Student: The target is a 3-dehydroquinate dehydratase from the TACK group.

Target sequence: MNARICVSTKAQSLGELAKSIVEAEKAGADLVEARLDYLHSHEGIEMIPGLVKIPVIATARRVGEGGMFDGSEENRARLLEKAIEAGFAHIDVELGSKALANLSGKRNLIVSWHDFNSTPEVEKLEEVLDQATRSGAEITKVVTTAERSIDNIKVLRFLARHARSHRLVCFAMGEEGLPSRILSPLFGSEFTYASLGRGRETAPGQLPINELRQVLRELVL

Starting minibinder: SMEALLRRLRRMLQRMYRDSERQVPEAQREGSRAARRLIRELRAIMARLERYMDNLAYAIREAEARR

Structure prediction before any mutation:
Amino acid sequence: MNARICVSTKAQSLGELAKSIVEAEKAGADLVEARLDYLHSHEGIEMIPGLVKIPVIATARRVGEGGMFDGSEENRARLLEKAIEAGFAHIDVELGSKALANLSGKRNLIVSWHDFNSTPEVEKLEEVLDQATRSGAEITKVVTTAERSIDNIKVLRFLARHARSHRLVCFAMGEEGLPSRILSPLFGSEFTYASLGRGRETAPGQLPINELRQVLRELVL
Amino acid sequence: SMEALLRRLRRMLQRMYRDSERQVPEAQREGSRAARRLIRELRAIMARLERYMDNLAYAIREAEARR
Repeated sequence: MNARICVSTKAQSLGELAKSIVEAEKAGADLVEARLDYLHSHEGIEMIPGLVKIPVIATARRVGEGGMFDGSEENRARLLEKAIEAGFAHIDVELGSKALANLSGKRNLIVSWHDFNSTPEVEKLEEVLDQATRSGAEITKVVTTAERSIDNIKVLRFLARHARSHRLVCFAMGEEGLPSRILSPLFGSEFTYASLGRGRETAPGQLPINELRQVLRELVL
Repeated sequence: SMEALLRRLRRMLQRMYRDSERQVPEAQREGSRAARRLIRELRAIMARLERYMDNLAYAIREAEARR
């Protein structure tokens, strides 16, 4: 079993973001996510893939979807196309967005869907998977929010049911979702997210990579 | 601290296991191999967690004894 860790990074300047990306590789990340939506300027992002040997994910998360990107959908799509052309291994685009419609013919798509309030029943998650697949997803990323322990079971069952036939990333955010973040690789998730450290999280419930690696080694390996 | 994280995780996994046992009869009516696998793996993970926490407690006592 190959439990891959993606470190998510954010910064306001390209220099700081680049430094965090190199730091993530040195910390042993298997992938790194570059949150482009926090950058004050996107000038020069094409240099990022050359900084490391691990795959880099480009994400420009919208305001209202847990991010800071407030430009037009057309501009967001162009930024993500620029990232593909520059050698980013994946781009992350939300299901149902106009940006996705402009990008649906691209390979390297992570099509993401978030429920920031709850964990719906498996049938809803299956509808999301079907829609993401029809939209051209190479990887479908389904992220919910855990309110209760049962929510971890819902997302892990969904993952166990579908990960052999689809490339998935799936877990529940929030304090109550910690088990799903740790156990998702066991049930076929392509990777799980970590931060570089406390205070550097990009989503609720991310563990620092050093802690997540230790827990995965002891419990999941 | 890792100890605090592991104690929190233990409580969460124990709750998940109890909830999954209540859900299993319903899942079996739906014919889900995924539900049976989840219960099996969760039990195995909880056993590993107990072993890890025991090892950590022993290491702490050994370090204190050398003080």

All structures and binding effects here are computational predictions, not measurements. What happens with methionine in place of the binder's Ile45, in helix 2?

Tutor: That change is predicted to be deleterious. Isoleucine packs against the target's Leu183, Leu186 and Leu219; methionine gains Val220 but loses Leu186. A compact, branched side chain may fit this hydrophobic patch better. The starting design remains the baseline.

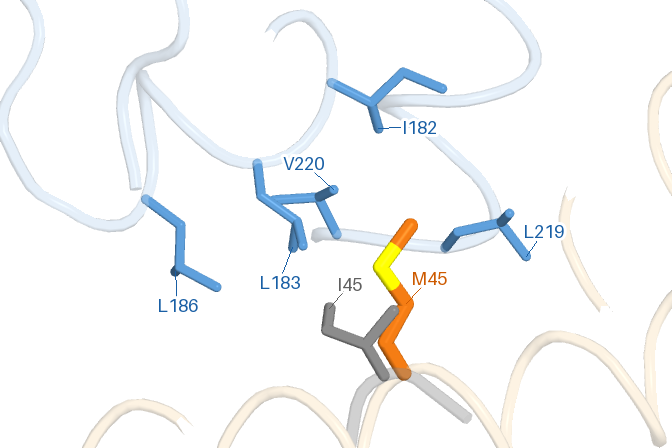
Methionine (orange) in place of Ile45 (gray), with target residues Leu183, Leu186, Leu219 and Val220 (blue). In every panel, a dashed line is a polar contact in that particular model; the discussion ignores those that don't recur across predictions.

Student: And aspartate in place of Arg15, in helix 1?

Tutor: It is expected to enhance affinity, and becomes the baseline. Arginine's salt bridge to the target's Glu176 goes, and aspartate hydrogen-bonds to target Ser149, which the binder's Asp19 releases. Binder Leu5 and Leu9 now reach target Leu178, and binder Met12 reaches Ser149, so the shorter side chain may let the helix settle closer.

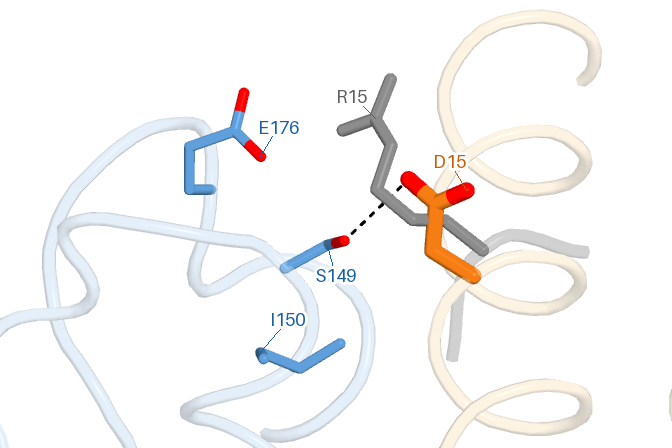
Aspartate in place of Arg15, near target Ser149 and Glu176.

Student: What about glutamine in place of Met12?

Tutor: The predicted effect is neutral, so the baseline stands. Glutamine keeps the packing on target Ser149 and Pro179, and trades contact with Glu176 for a hydrogen bond to the Glu175 backbone, apparently an even exchange.

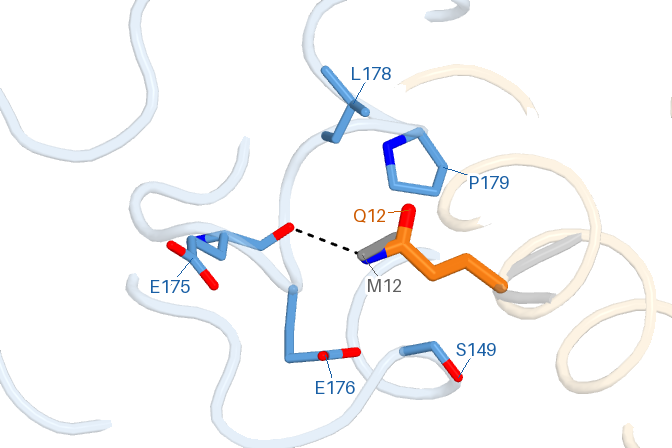
Glutamine in place of Met12, near target Ser149, Glu175, Glu176 and Pro179.

Student: Phenylalanine in place of Tyr52, in helix 2?

Tutor: Affinity is expected to hold steady. Removing the hydroxyl costs a hydrogen bond to target Gln214, but the ring packs against Gln214 and Glu218, suggesting that the bond contributes little. Tyrosine stays.

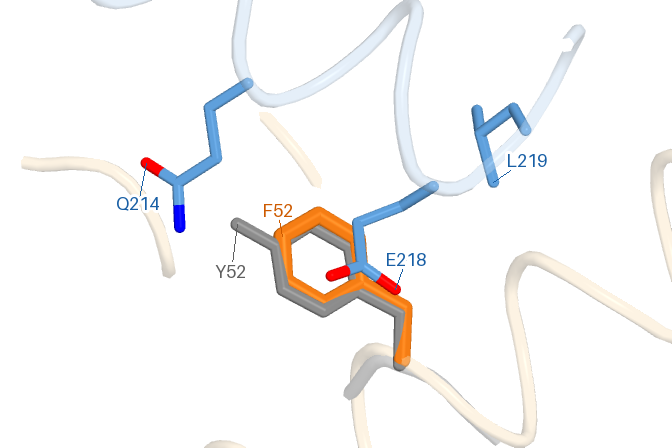
Phenylalanine in place of Tyr52, near target Gln214 and Glu218.

Student: How does glycine in place of Ala4 fare?

Tutor: It is predicted to be neutral and is left out. Neither residue makes lasting contact with the target from this early position in helix 1.

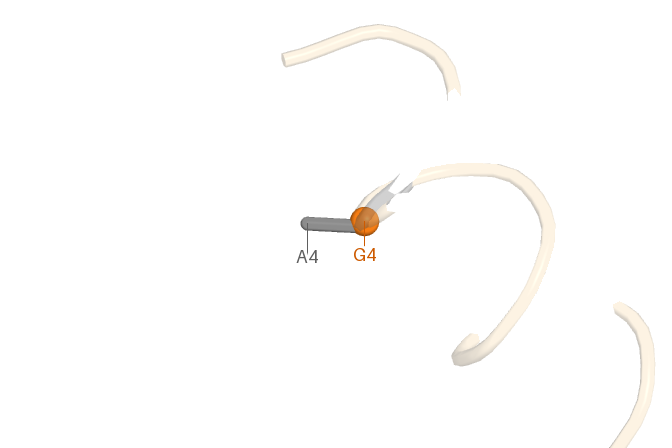
Glycine in place of Ala4, with no target residue close enough to draw.

Student: One turn along, glutamine in place of Arg8?

Tutor: This too is predicted to be neutral. Arginine has no stable target partner in this pose, and glutamine only grazes the target's Glu175. Arginine remains.

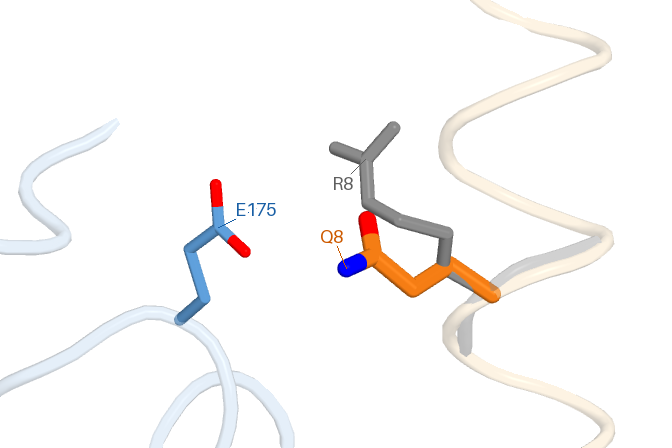
Glutamine in place of Arg8, near target Glu175.

Student: What does arginine in place of Ala35 do in helix 2?

Tutor: No real shift in affinity is expected, and the baseline holds. Alanine just brushes target Arg157, while arginine makes no lasting contact, perhaps turning away from the like charge.

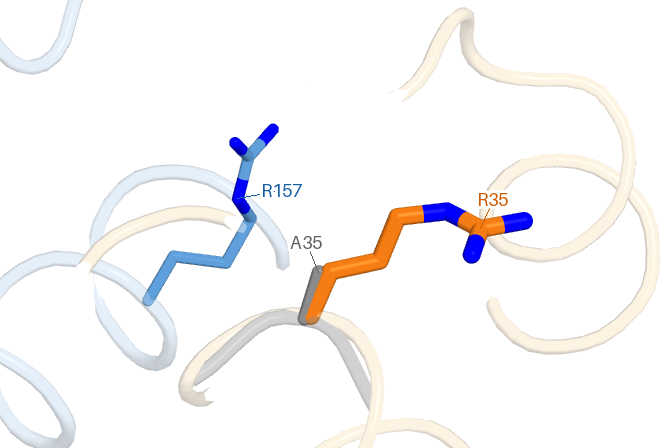
Arginine in place of Ala35, near target Arg157.

Student: And tryptophan in place of Tyr52?

Tutor: The candidate is predicted to be neutral and is set aside. The larger ring spreads over target Gln214, Val215, Glu218 and Leu219, but loses the hydrogen bond to Gln214. In this pose, the aromatic side chains seem interchangeable.

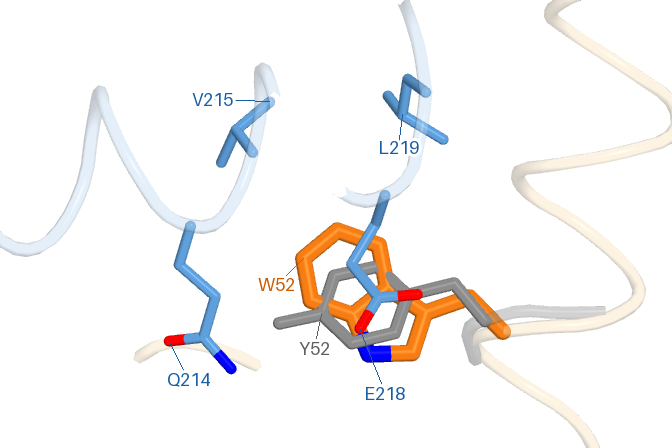
Tryptophan in place of Tyr52, near target Gln214, Val215, Glu218 and Leu219.

Student: What about isoleucine in place of Arg48, also in helix 2?

Tutor: That is predicted to be beneficial, and it joins Asp15 in the baseline. Arginine lies against target Leu219 and hydrogen-bonds to its backbone; isoleucine instead packs on target Phe187, a natural partner for a hydrophobic side chain.

The whole binder also shifts. Its Leu5 gains target Val215, its Leu6 reaches Glu218, and its Arg8 bonds to the Glu175 backbone. Meanwhile, binder Leu5 and Leu9 leave target Leu178, and binder Met12 leaves Ser149. The benefit may owe as much to this repositioning as to the Phe187 contact.

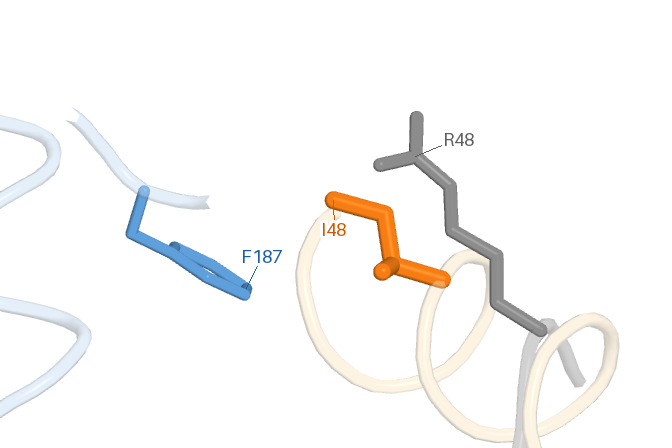
Isoleucine in place of Arg48, near target Phe187, with the old binder laid onto the new pose.

Student: Next door, aspartate in place of Leu49?

Tutor: It is predicted to be strongly deleterious, so leucine stays. Leucine only skims target Ile153 and Leu183, yet with aspartate no reliable binding arrangement emerges. Such light contacts hardly explain that; a charge may be costly in these nonpolar surroundings, or may disturb packing between the binder's helices.

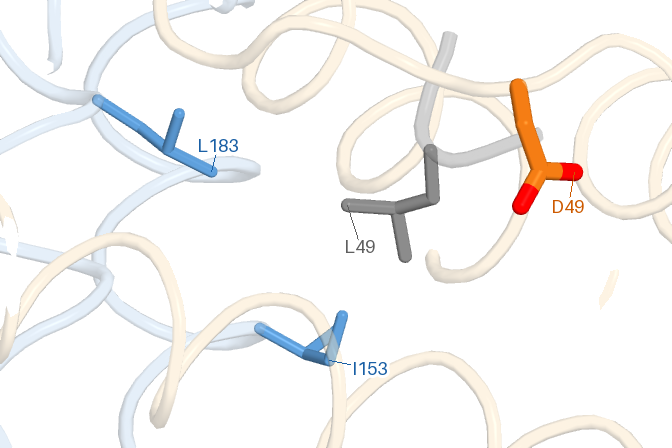
Aspartate in place of Leu49, laid onto the earlier pose, near target Ile153 and Leu183.

Student: Back in helix 1, tyrosine in place of Met16?

Tutor: This is expected to reduce affinity sharply, and is dropped. Methionine nestles among target Ser149, Asn152, Ile153 and Pro179. Tyrosine keeps those, adds Leu156 and hydrogen-bonds to Asn152, while binder Glu41 loses its packing on target Arg161. The added contacts don't account for the outcome; the rigid ring may be too bulky for a site that suits flexible methionine.

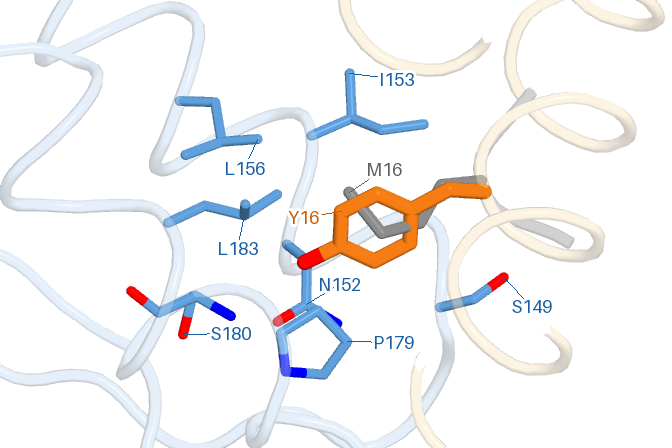
Tyrosine in place of Met16, near target Ser149, Asn152, Ile153, Leu156 and Pro179.

Student: Phenylalanine in place of Leu6?

Tutor: A neutral result is predicted, leaving the baseline intact. The ring retains leucine's contact with target Glu218 and adds Val215, while binder Arg8 picks up target Leu178. However, binder Met2 and Leu5 lose Val215, so the packing seems merely redistributed.

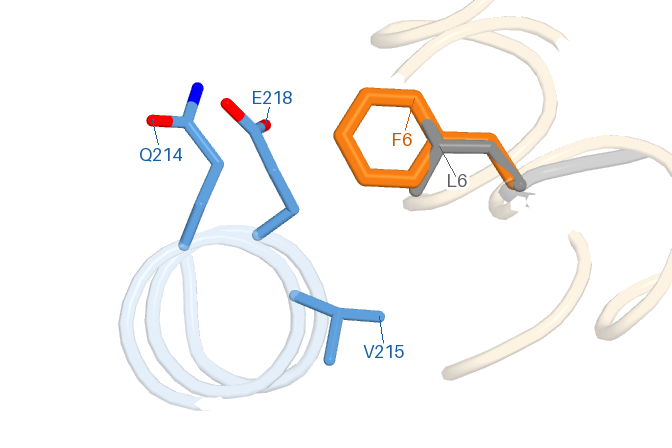
Phenylalanine in place of Leu6, near target Val215 and Glu218.

Student: And arginine in place of Ala59, late in helix 2?

Tutor: Expected affinity is essentially unchanged, so alanine stays. Both pack on target Glu218, and arginine adds a salt bridge to it, plus contact with Leu221. At the interface's edge, competition from water may make such a bridge worth little.

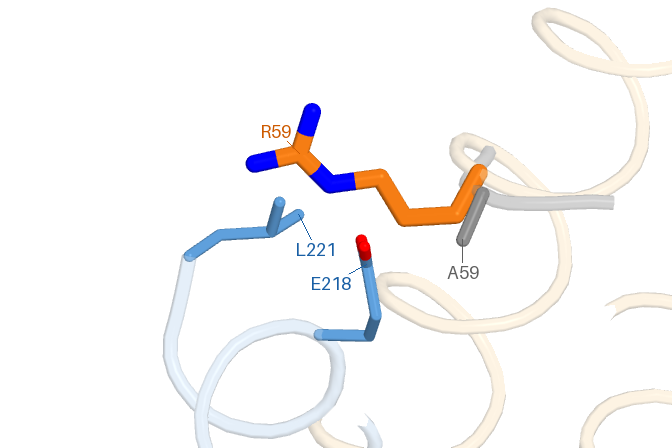
Arginine in place of Ala59, near target Glu218 and Leu221.

Student: What happens with leucine in place of Glu41?

Tutor: The change is predicted to be deleterious and is not kept. From helix 2, glutamate forms salt bridges with target Arg157 and Arg161. Leucine touches both but cannot balance their charge, the likely cause. Elsewhere, binder Leu9 loses target Leu219, Asp19 loses its bond to the target's Ile150 backbone, and Arg37 loses target Arg161.

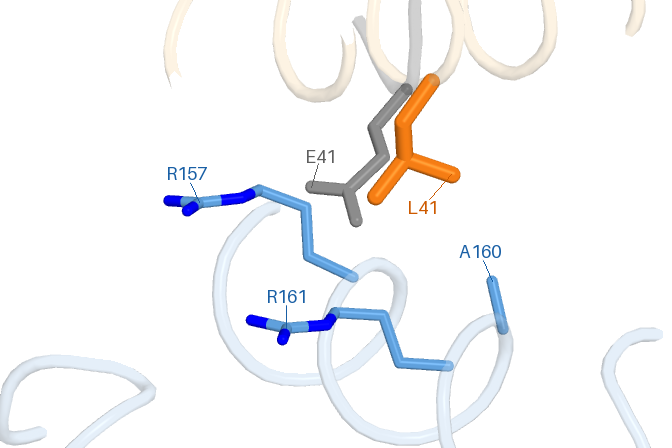
Leucine in place of Glu41, near target Arg157 and Arg161.

Student: How about glycine in place of Ala4 on the current baseline?

Tutor: Again it is predicted to be neutral. Even after the shift, neither residue engages the target, and alanine remains.

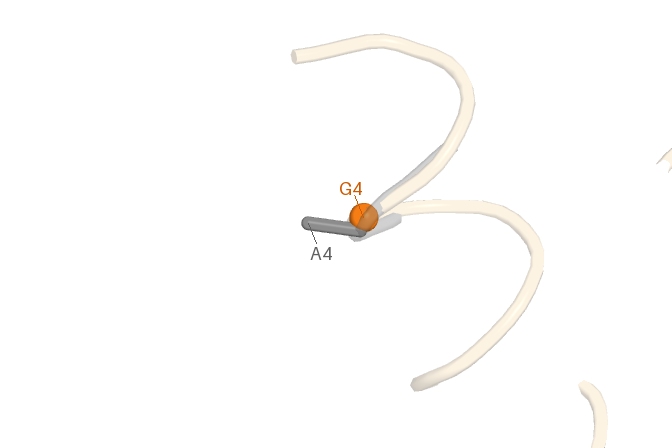
Glycine in place of Ala4, with no target residue near enough to show.

Student: Methionine in place of Leu38, in helix 2?

Tutor: It is expected to leave affinity much as it is. Either hydrophobic side chain rests against target Arg157, so the baseline keeps leucine.

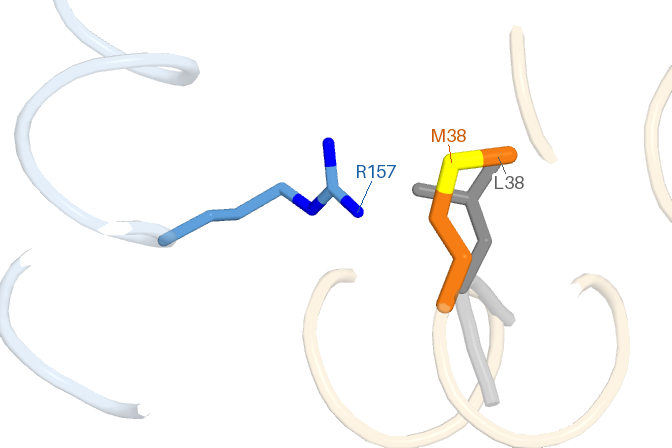
Methionine in place of Leu38, near target Arg157.

Student: And isoleucine in place of Met12?

Tutor: This candidate is predicted to be neutral and is not adopted. Isoleucine keeps target Pro179 and gains Ser149, but gives up Glu176 and Leu178. Binder Leu5 and Leu6 gain packing, while binder Arg8 and Asp19 lose their hydrogen bonds to the target backbone. The gains and losses appear to cancel.

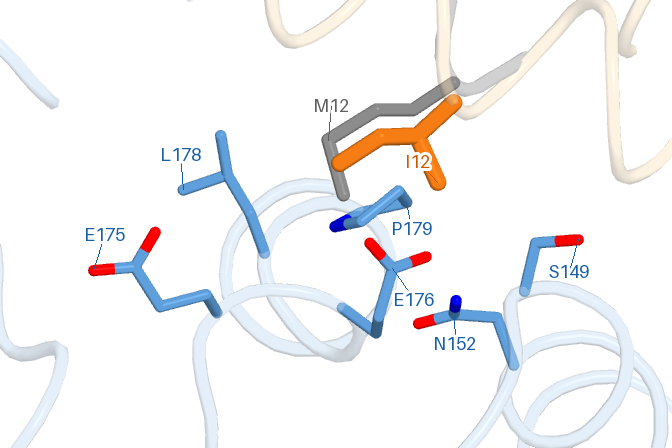
Isoleucine in place of Met12, near target Ser149, Glu176, Leu178 and Pro179.

Student: What about serine in place of Ala59?

Tutor: The prediction is neutral, and alanine is retained. Serine adds a hydrogen bond to target Glu218, and binder Leu6 gains target Val215. As with arginine, a polar link here seems to add little.

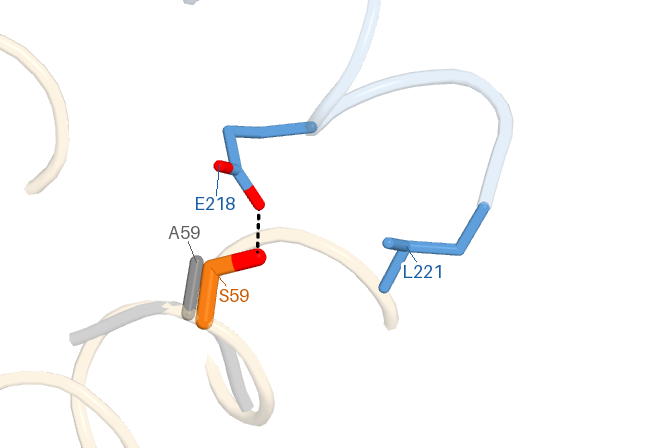
Serine in place of Ala59, near target Glu218 and Leu221.

Student: Which design comes out best, then?

Tutor: The one carrying aspartate in place of Arg15 and isoleucine in place of Arg48. It has a confidently modelled interface and is predicted to bind far better than the starting design.

Final sequence: SMEALLRRLRRMLQDMYRDSERQVPEAQREGSRAARRLIRELRAIMAILERYMDNLAYAIREAEARR

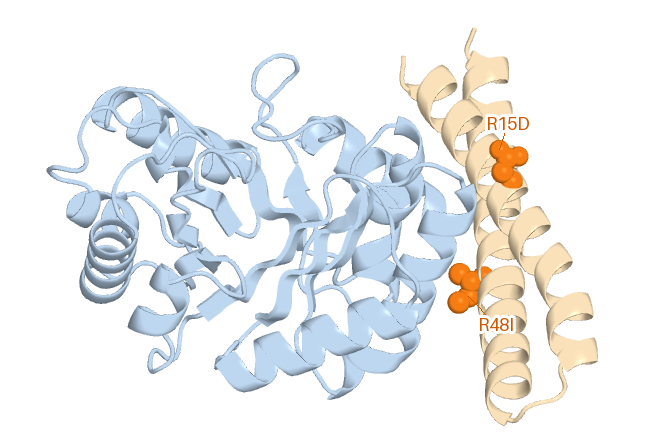
The final complex, with the target pale blue, the binder pale orange, and Asp15 and Ile48 as orange spheres.

Student: So what does this target want from a binder?

Tutor: The predictions favor a hydrophobic face bordered by well-placed acidic residues. In binder helix 1, Leu5, Leu9, Met12, Leu13 and Met16 cover the target around Pro179, Ile153 and Val215. In helix 2, Ile45 meets target Leu156, Ile48 meets Phe187, and Tyr52 now lies on Leu183, Leu186 and Leu219.

Binder Glu41 supplies the negative charge that suits target Arg157 and Arg161. Aspartate is favored over arginine at binder position 15, although in the final pose it is Asp19 that hydrogen-bonds to target Ser149.

Binder positions 4, 6, 8, 12, 35, 38 and 59 tolerate the changes tried. Position 52 accepts other aromatics and position 45 prefers isoleucine to methionine, though both findings predate the shift in pose. The predictions argue against a bulky ring at 16, a negative charge at 49 and removing the charge at 41, and they suggest that extra contacts alone do not make a better binder.